The target is a BrnT family toxin from Hyphomicrobiales.

Target sequence: MQHKYTWDEPKRVSNIEKHGIDFQDAVEVFSDPDALSFRSSAEHNEDRYLTIGRCNGRVITVVFTWRDEAIRLISARAARKEERQRYGP

Starting nanobody, numbered sequentially along the chain: QVQLVESGGGLVQPGGSLRLSCAASGFTFRNYIMNWYRQVPGQGLEWVTSIIPAGAAGYADSVKGRFTVSRDNPKSTVSLQMNSLKPEDTGVYYCMARSLLDDDDYHWGQGTQVTVSS

The predicted pose of the binder on its target:
């Protein structure tokens, strides 16, 4: 069975440095029953999605794309004010 | 006990449409990525589409623009709307549930036959 999640390893490391969030932990948002997903503005020929959800007790935003049957994480960061407002209390 | 039951398969002419459904029971539906796979005659098992609980879906290139997956979490169902069907879409379509919480927890349905022929 293919991995559910993929990512670029250098990007995982830089995401920890920039945002304090490890992609290995960020995948928790996908099982959050209150998570919201939106289609993001896409680069040419690639659809990107945002999922806003809880990870380790805080609300984060994960940017991902589908690469075949896997969820490929692109970035994970603290949710912006407007994203937290959409997620709720 | 876990069950996934597909329905909606049949015989259709090229250019036609079918809607497949998969009814799930025996597990917490919102904890699973739901998937459609197909077995095309003379070929291996092919991924068709996946959908996470929050509704974002991915599609194989061969079906993008023609197929749409959706899920109804309260009813524990996933559906596949198949439009502009081609003879190469002929095969057995399987619903598959893959746990978001446990890498080794997945379940397969029995499959439903789709035949696209003149």
């Amino acid at each position: 069975m293919q991995h559910k999640y993929t990512w670029d390893e250098p990007k995982r490391v830089s995401n920890i440095e920039k945002h304090g969030i490890d992609f290995q932990d960020a995948v928790e948002v996908f099982s959050d029953p209150d998570a919201l997903s939106f289609r993001s503005s896409a680069e040419h020929n690639e659809d990107r999605y945002l999922t806003i959800g809880r990870c380790n007790g805080r609300v984060i935003t994960v940017v991902f794309t589908w690469r075949d049957e896997a969820i490929r994480l692109i970035s994970a960061r603290a949710a912006r004010k407007e994203e937290r407002q959409r997620y709720g209390p | 006990q876990v069950q996934l039951v597909e329905s909606g398969g049949g015989l259709v002419q090229p250019g036609g449409s079918l809607r497949l459904s998969c009814a799930a029971s025996g597990f917490t539906f919102r904890n699973y990525i739901m998937n459609w796979y197909r077995q095309v005659p003379g070929q291996g098992l092919e991924w068709v589409t996946s959908i996470i609980p929050a509704g974002a879906a991915g599609y194989a290139d061969s079906v993008k623009g023609r197929f749409t997956v959706s899920r109804d979490n309260p009813k524990s169902t996933v559906s596949l709307q198949m439009n502009s069907l081609k003879p190469e879409d002929t095969g057995v379509y399987y619903c598959m549930a893959r746990s978001l919480l446990d890498d080794d927890d997945y379940h397969w349905g029995q499959g439903t036959q789709v035949t696209v022929s003149s």

All structures and effects on binding here are computed, not measured.

The first mutant has serine in place of Ala56, lysine in place of Arg98 and methionine in place of Leu101. Ala56 rests on target Tyr49, Arg98 lies against target Lys4 and hydrogen-bonds to the Gln2 backbone, and Leu101 grazes target Lys4 and Ser31. The mutant ranks far lower than the starting design. It has no reliable predicted pose, so contacts cannot explain why such mild changes cost so much.

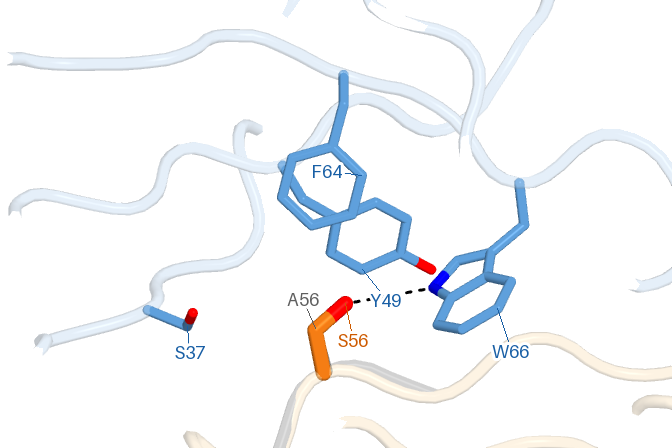
Serine (orange) in place of Ala56 (gray), with target Ser37, Tyr49, Phe64 and Trp66 (blue). Here and below, any dashes link polar atoms that lie close in one sampled model; some don't hold up in repeat predictions, and the text doesn't count them.

The second mutant puts aspartate in place of Ser50, lysine in place of Ile52 and methionine in place of Leu100. Between them, the old residues cover target Phe30, Ser31 and Trp66. Predicted binding is much weaker, and the binder's placement becomes uncertain. Burying two charges against aromatic rings is a plausible cause.

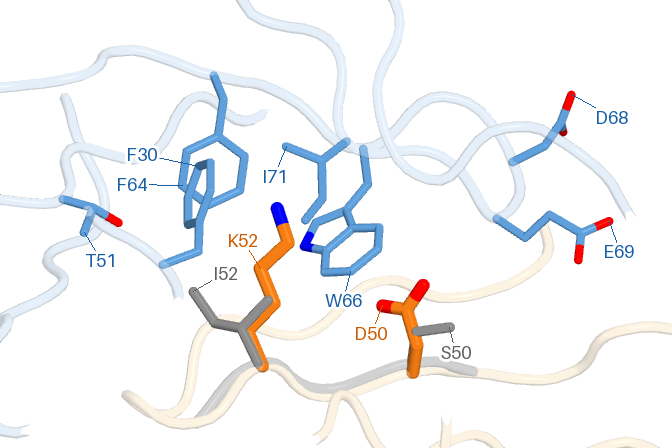
Lysine in place of Ile52 and aspartate in place of Ser50, overlaid on the earlier pose near target Phe30 and Trp66.

Next comes valine in place of Asn31, a CDR1 residue that only brushes target Ser31. This mutant ranks higher and becomes the best design so far. Valine touches the same serine just as lightly, so the contacts leave the gain unexplained.

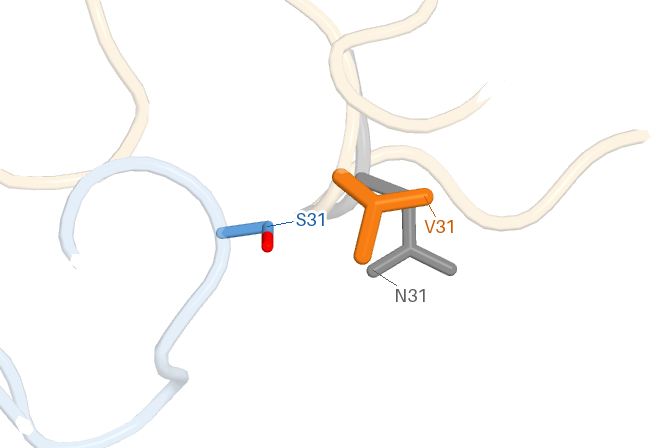
Valine in place of Asn31, beside target Ser31.

On that background, the fourth mutant has glycine in place of Val31, asparagine in place of Pro53 and serine in place of Asp103. Val31 and Pro53 skim target Ser31 and Phe30, respectively, while Asp103 forms a salt bridge with target Lys4. It underperforms badly in silico. Asn53 gains hydrogen bonds to the target backbone at Asp32 and Pro33, but Gly31 and Ser103 make no lasting contact, and Arg98 loses its bond to target Gln2. The losses, including the salt bridge, probably outweigh the gain.

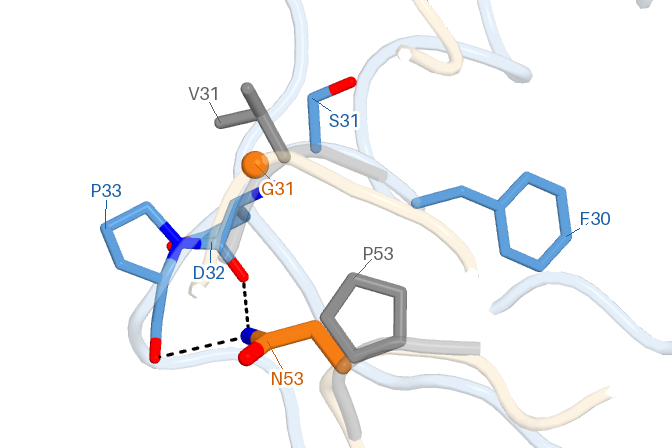
Asparagine in place of Pro53 and glycine in place of Val31, with target Phe30 through Pro33.

The fifth mutant carries valine in place of Ala57, arginine in place of Ser99 and arginine in place of Asp103. The Ala57 backbone hydrogen-bonds to target Tyr49 and Trp66, while the Ser99 backbone and Asp103 both hold target Lys4. It ranks far lower. Val57 keeps its bonds, but neither arginine engages Lys4, as might be expected when positive charges replace a lysine's partners.

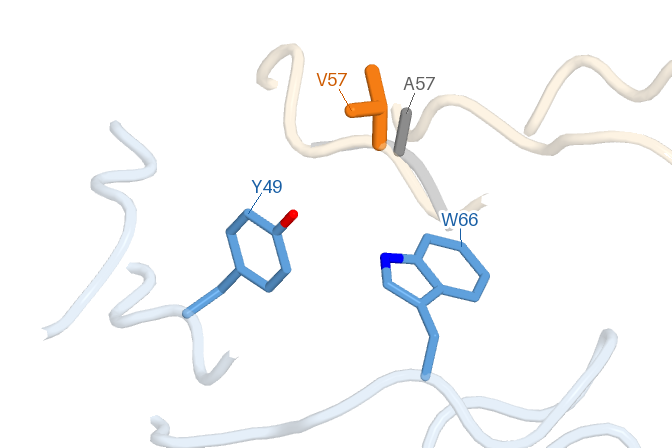
Valine in place of Ala57, with target Tyr49 and Trp66.

The sixth mutant has leucine in place of Ile33, tyrosine in place of Ser50 and asparagine in place of Arg98. Ile33 and Arg98 lean on target Lys4, and Ser50 on target Trp66. It is predicted to bind much more weakly, with no dependable pose. One possibility is that tyrosine is too large for the space beside Trp66.

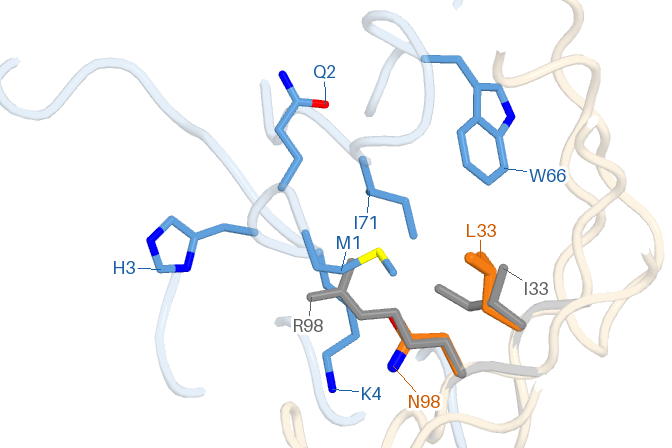
Asparagine in place of Arg98 and leucine in place of Ile33, overlaid on the earlier pose near target Gln2, Lys4 and Trp66.

The seventh mutant brings phenylalanine in place of Gly58, phenylalanine in place of Met96 and tyrosine in place of Arg98. Gly58 grazes target Trp66, Met96 sits against target Met1, and Arg98 contacts target Gln2 and Lys4. It ranks far below the best design so far. The binder docks differently, with Phe58 on target Val13 and the other two rings on target Pro10, suggesting that the original site cannot accommodate all three.

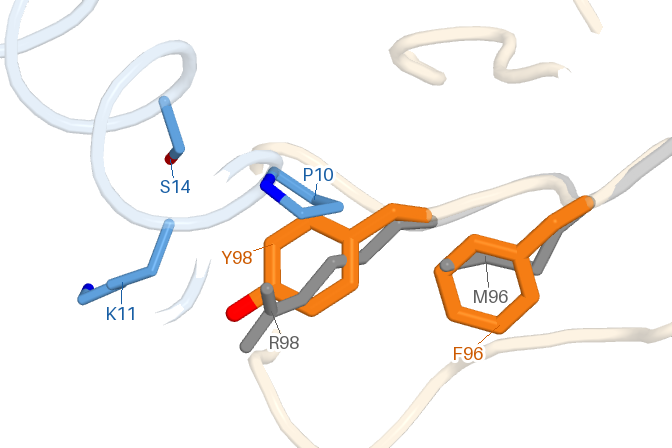
Tyrosine in place of Arg98 and phenylalanine in place of Met96 near target Pro10, with the old binder overlaid on the new pose.

The eighth mutant has just proline in place of Ala54, a CDR2 residue resting on target Ala35. Predicted binding weakens sharply. Proline still rests on Ala35, so the contacts offer no explanation, though its rigid ring may suit this loop poorly directly after Pro53.

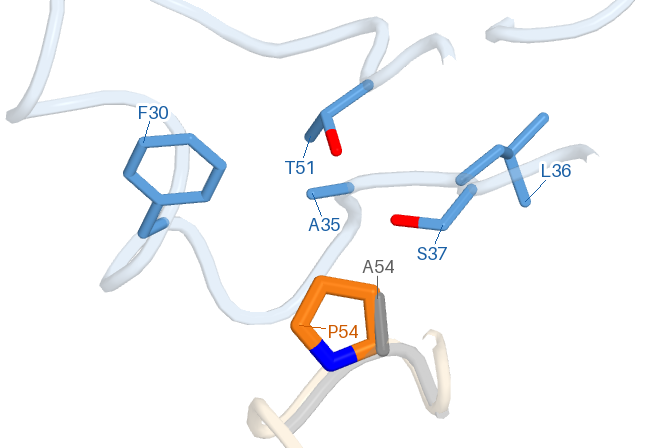
Proline in place of Ala54, with target Ala35, Leu36 and Ser37.

The ninth mutant combines asparagine in place of Pro53, proline in place of Ala54 and proline in place of Leu100. Pro53 brushes target Phe30, Ala54 meets target Ala35, and Leu100 covers target Phe30 and Ser31. It outperforms the Val31 design in silico, and all three changes are carried forward. Asn53 hydrogen-bonds to the target backbone at Asp32 and Pro33, and Pro54 spreads across target Ala35, Leu36 and Ser37. Pro100 keeps leucine's contacts and adds a backbone hydrogen bond to target Tyr5. Since Pro54 alone ranks far lower, its effect may depend on a more flexible neighbour, but no single change can be credited.

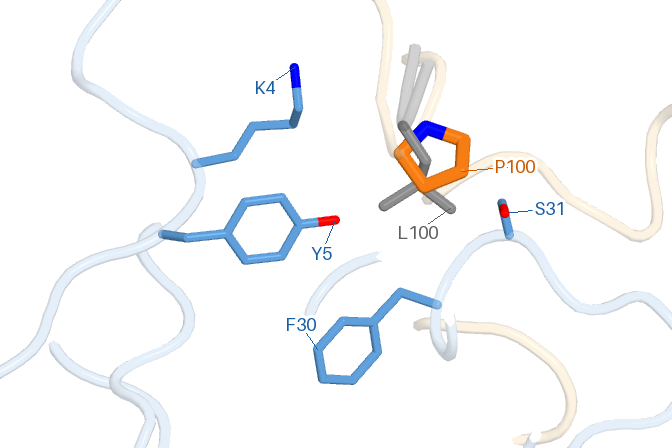
Proline in place of Leu100, with target Lys4, Tyr5, Phe30 and Ser31.

The tenth mutant has glutamine in place of Ile33, tyrosine in place of Ile52 and tyrosine in place of Ser99. Ile33 now skims target Lys4, Tyr5 and Ile71, Ile52 nestles among target Phe30, Phe64 and Trp66, and the Ser99 backbone bonds to target Lys4. It ranks far lower. The pose shifts, Tyr52 retains only Phe30, and Asn53 loses both hydrogen bonds. A bulky ring at position 52 may push CDR2 out of position.

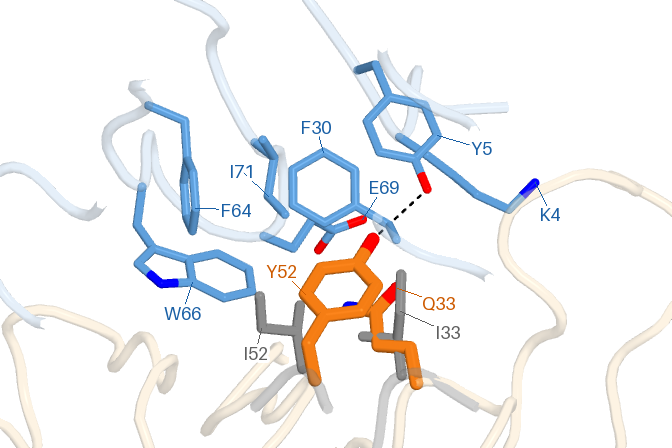
Tyrosine in place of Ile52 and glutamine in place of Ile33, with target Phe30, Phe64 and Trp66.

The eleventh mutant puts threonine in place of Ser50, valine in place of Gly58 and serine in place of Pro100. Ser50 and, more faintly, Gly58 touch target Trp66, while Pro100 engages target Tyr5, Phe30 and Ser31. It underperforms by a wide margin in silico, and no clear pose emerges. Crowding near Trp66 or a looser CDR3 could be responsible.

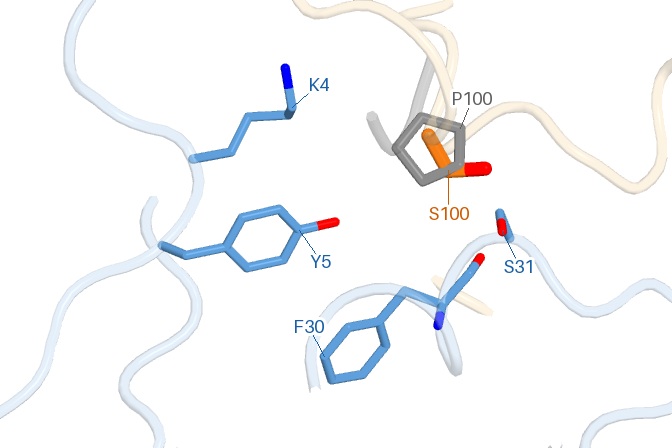
Serine in place of Pro100, overlaid on the earlier pose near target Tyr5, Phe30 and Ser31.

The twelfth mutant has phenylalanine in place of Ser50, isoleucine in place of Pro100 and glutamine in place of Asp102. Ser50 and Pro100 make the contacts just described, and Asp102 grazes target Lys4. Binding is predicted to be far weaker. The placement is again unreliable, which fits the idea of limited room at position 50 without isolating it.

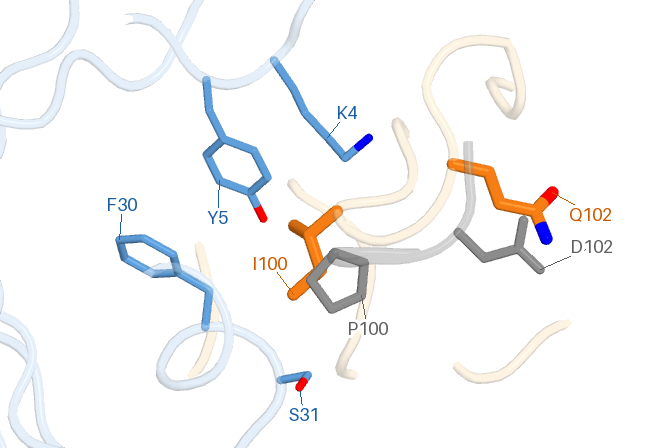
Isoleucine in place of Pro100 and glutamine in place of Asp102, with target Lys4, Tyr5, Phe30 and Ser31.

The thirteenth mutant carries serine in place of Val31, glycine in place of Ser50 and tyrosine in place of Ser99. Val31 now lies against target Ser31 and Pro33, Ser50 meets target Trp66, and the Ser99 backbone bonds to target Lys4. It ranks higher and becomes the best design so far. The binder's new Ser31 hydrogen-bonds to the backbone of target Ser31, and Tyr99 leans on that same target residue while keeping the Lys4 bond. Gly50 hardly reaches Trp66, but binder Ile33 and Trp47 now press against it, and Ile52 gains target Ile71. Removing a side chain may let these larger neighbours settle closer.

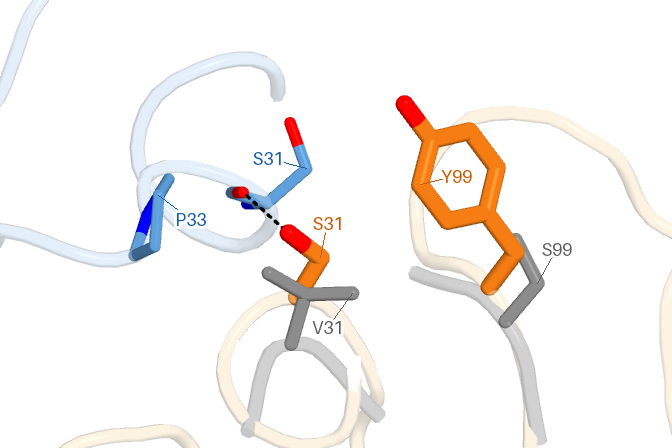
Serine in place of Val31 and tyrosine in place of Ser99, with target Ser31 and Pro33.

The fourteenth mutant has isoleucine in place of Gly50, methionine in place of Ala57 and serine in place of Leu101. Gly50 brushes target Trp66, the Ala57 backbone bonds to target Tyr49, and Leu101 covers Val27, Glu28 and Ser31 on a target helix. It ranks far lower, with no trustworthy pose. Added bulk in CDR2 and lost hydrophobic contact with the helix may both contribute.

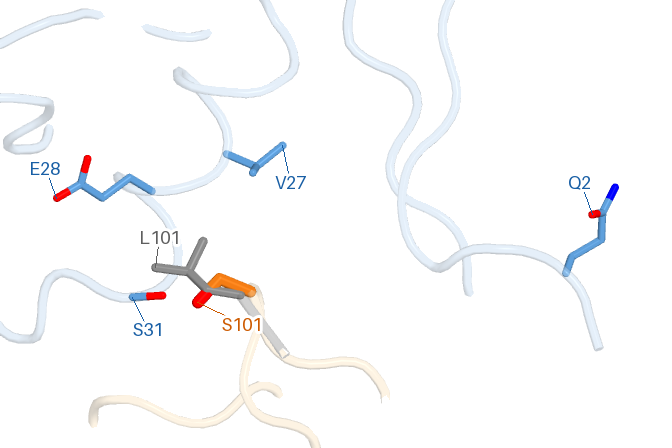
Serine in place of Leu101, with target Val27, Glu28 and Ser31.

The fifteenth mutant puts the original asparagine in place of binder Ser31, which touches target Ser31 and bonds to its backbone. It is predicted to bind more weakly. Asparagine makes only glancing contacts, the hydrogen bond disappears, and Ile52 loses target Trp66 and Ile71. Serine's short side chain seems better sized to reach this backbone.

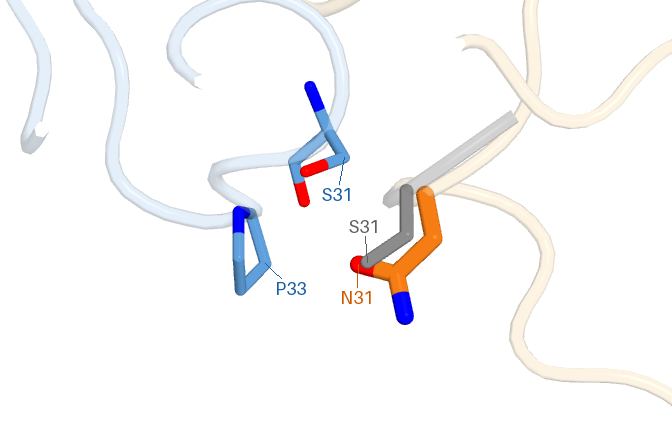
Asparagine in place of binder Ser31, with target Ser31 and Pro33.

The sixteenth mutant has phenylalanine in place of Ala57, whose backbone bonds to target Tyr49. In silico, it underperforms heavily. That bond survives, but Asn53 loses its bond to target Asp32, Pro54 leaves target Ala35, and Ala56 loses its backbone bond to target Trp66. The large ring probably displaces the rest of CDR2.

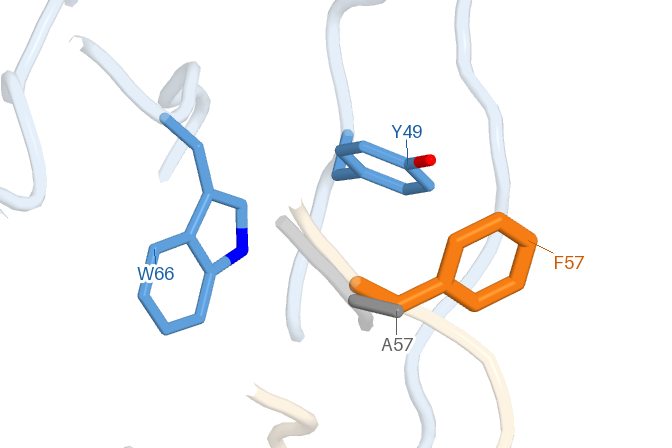
Phenylalanine in place of Ala57, with target Tyr49 and Trp66.

The seventeenth mutant brings glycine in place of Pro54, phenylalanine in place of Arg98 and leucine in place of Pro100. Pro54 covers target Ala35 through Ser37, Arg98 lies against target Lys4 despite their like charges, and Pro100 engages target Tyr5, Phe30 and Ser31. It ranks far lower. Gly54 and Phe98 scarcely reach the target, and Leu100 touches Tyr5 without the hydrogen bond. Removing both prolines may loosen the loops.

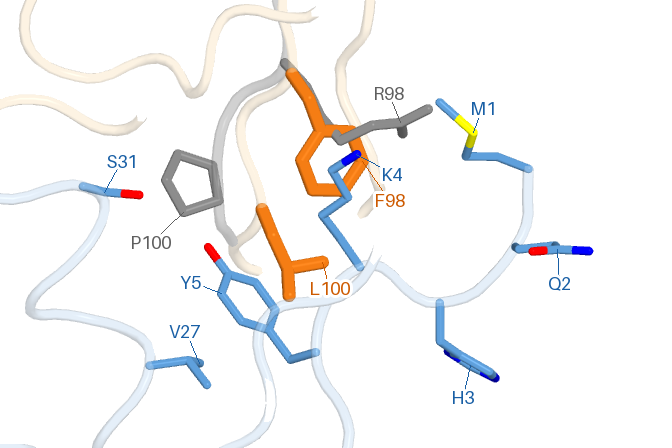
Leucine in place of Pro100 and phenylalanine in place of Arg98, with target Lys4, Tyr5 and Ser31.

The best design overall is the thirteenth mutant, which is predicted, with a confident interface, to bind far more tightly than the start. Its new residues are Ser31, Gly50, Asn53, Pro54, Tyr99 and Pro100.

Final sequence: QVQLVESGGGLVQPGGSLRLSCAASGFTFRSYIMNWYRQVPGQGLEWVTGIINPGAAGYADSVKGRFTVSRDNPKSTVSLQMNSLKPEDTGVYYCMARYPLDDDDYHWGQGTQVTVSS

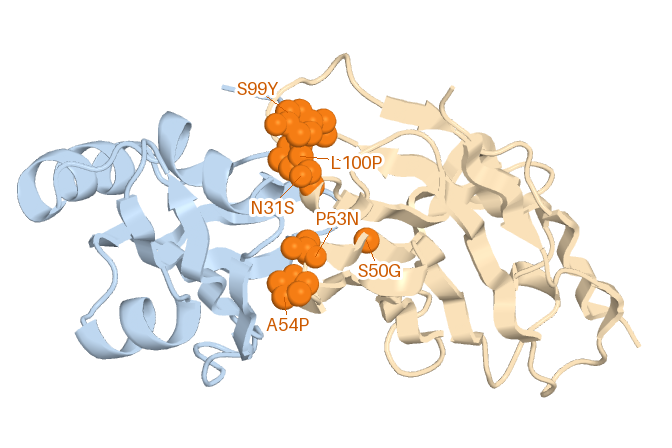
The final complex, with the target pale blue, the binder pale orange and the changed side chains as orange spheres.

The predictions favor a binder that covers target Phe30, Phe64, Trp66 and Ile71 with the aliphatic Ile52, supported at Trp66 by Ile33 and Trp47, with glycine at position 50 and alanines at 56 and 57 apparently allowing a close approach. Around this core, they favor short polar side chains, binder Ser31 and Asn53, that bond to the target backbone, while framework Tyr37 bonds to target Glu69. Pro54 and Pro100 are favored as a set with Asn53. In CDR3, hydrophobic Leu101 covers the target helix, and acidic Asp103 joins the Tyr99 backbone in holding target Lys4.

The predictions disfavor phenylalanine at binder position 57 and Pro54 directly after Pro53. On the less direct evidence of combined changes, they also disfavor anything larger than serine at 50, a charged or aromatic residue at 52, and replacing Arg98 or Asp103.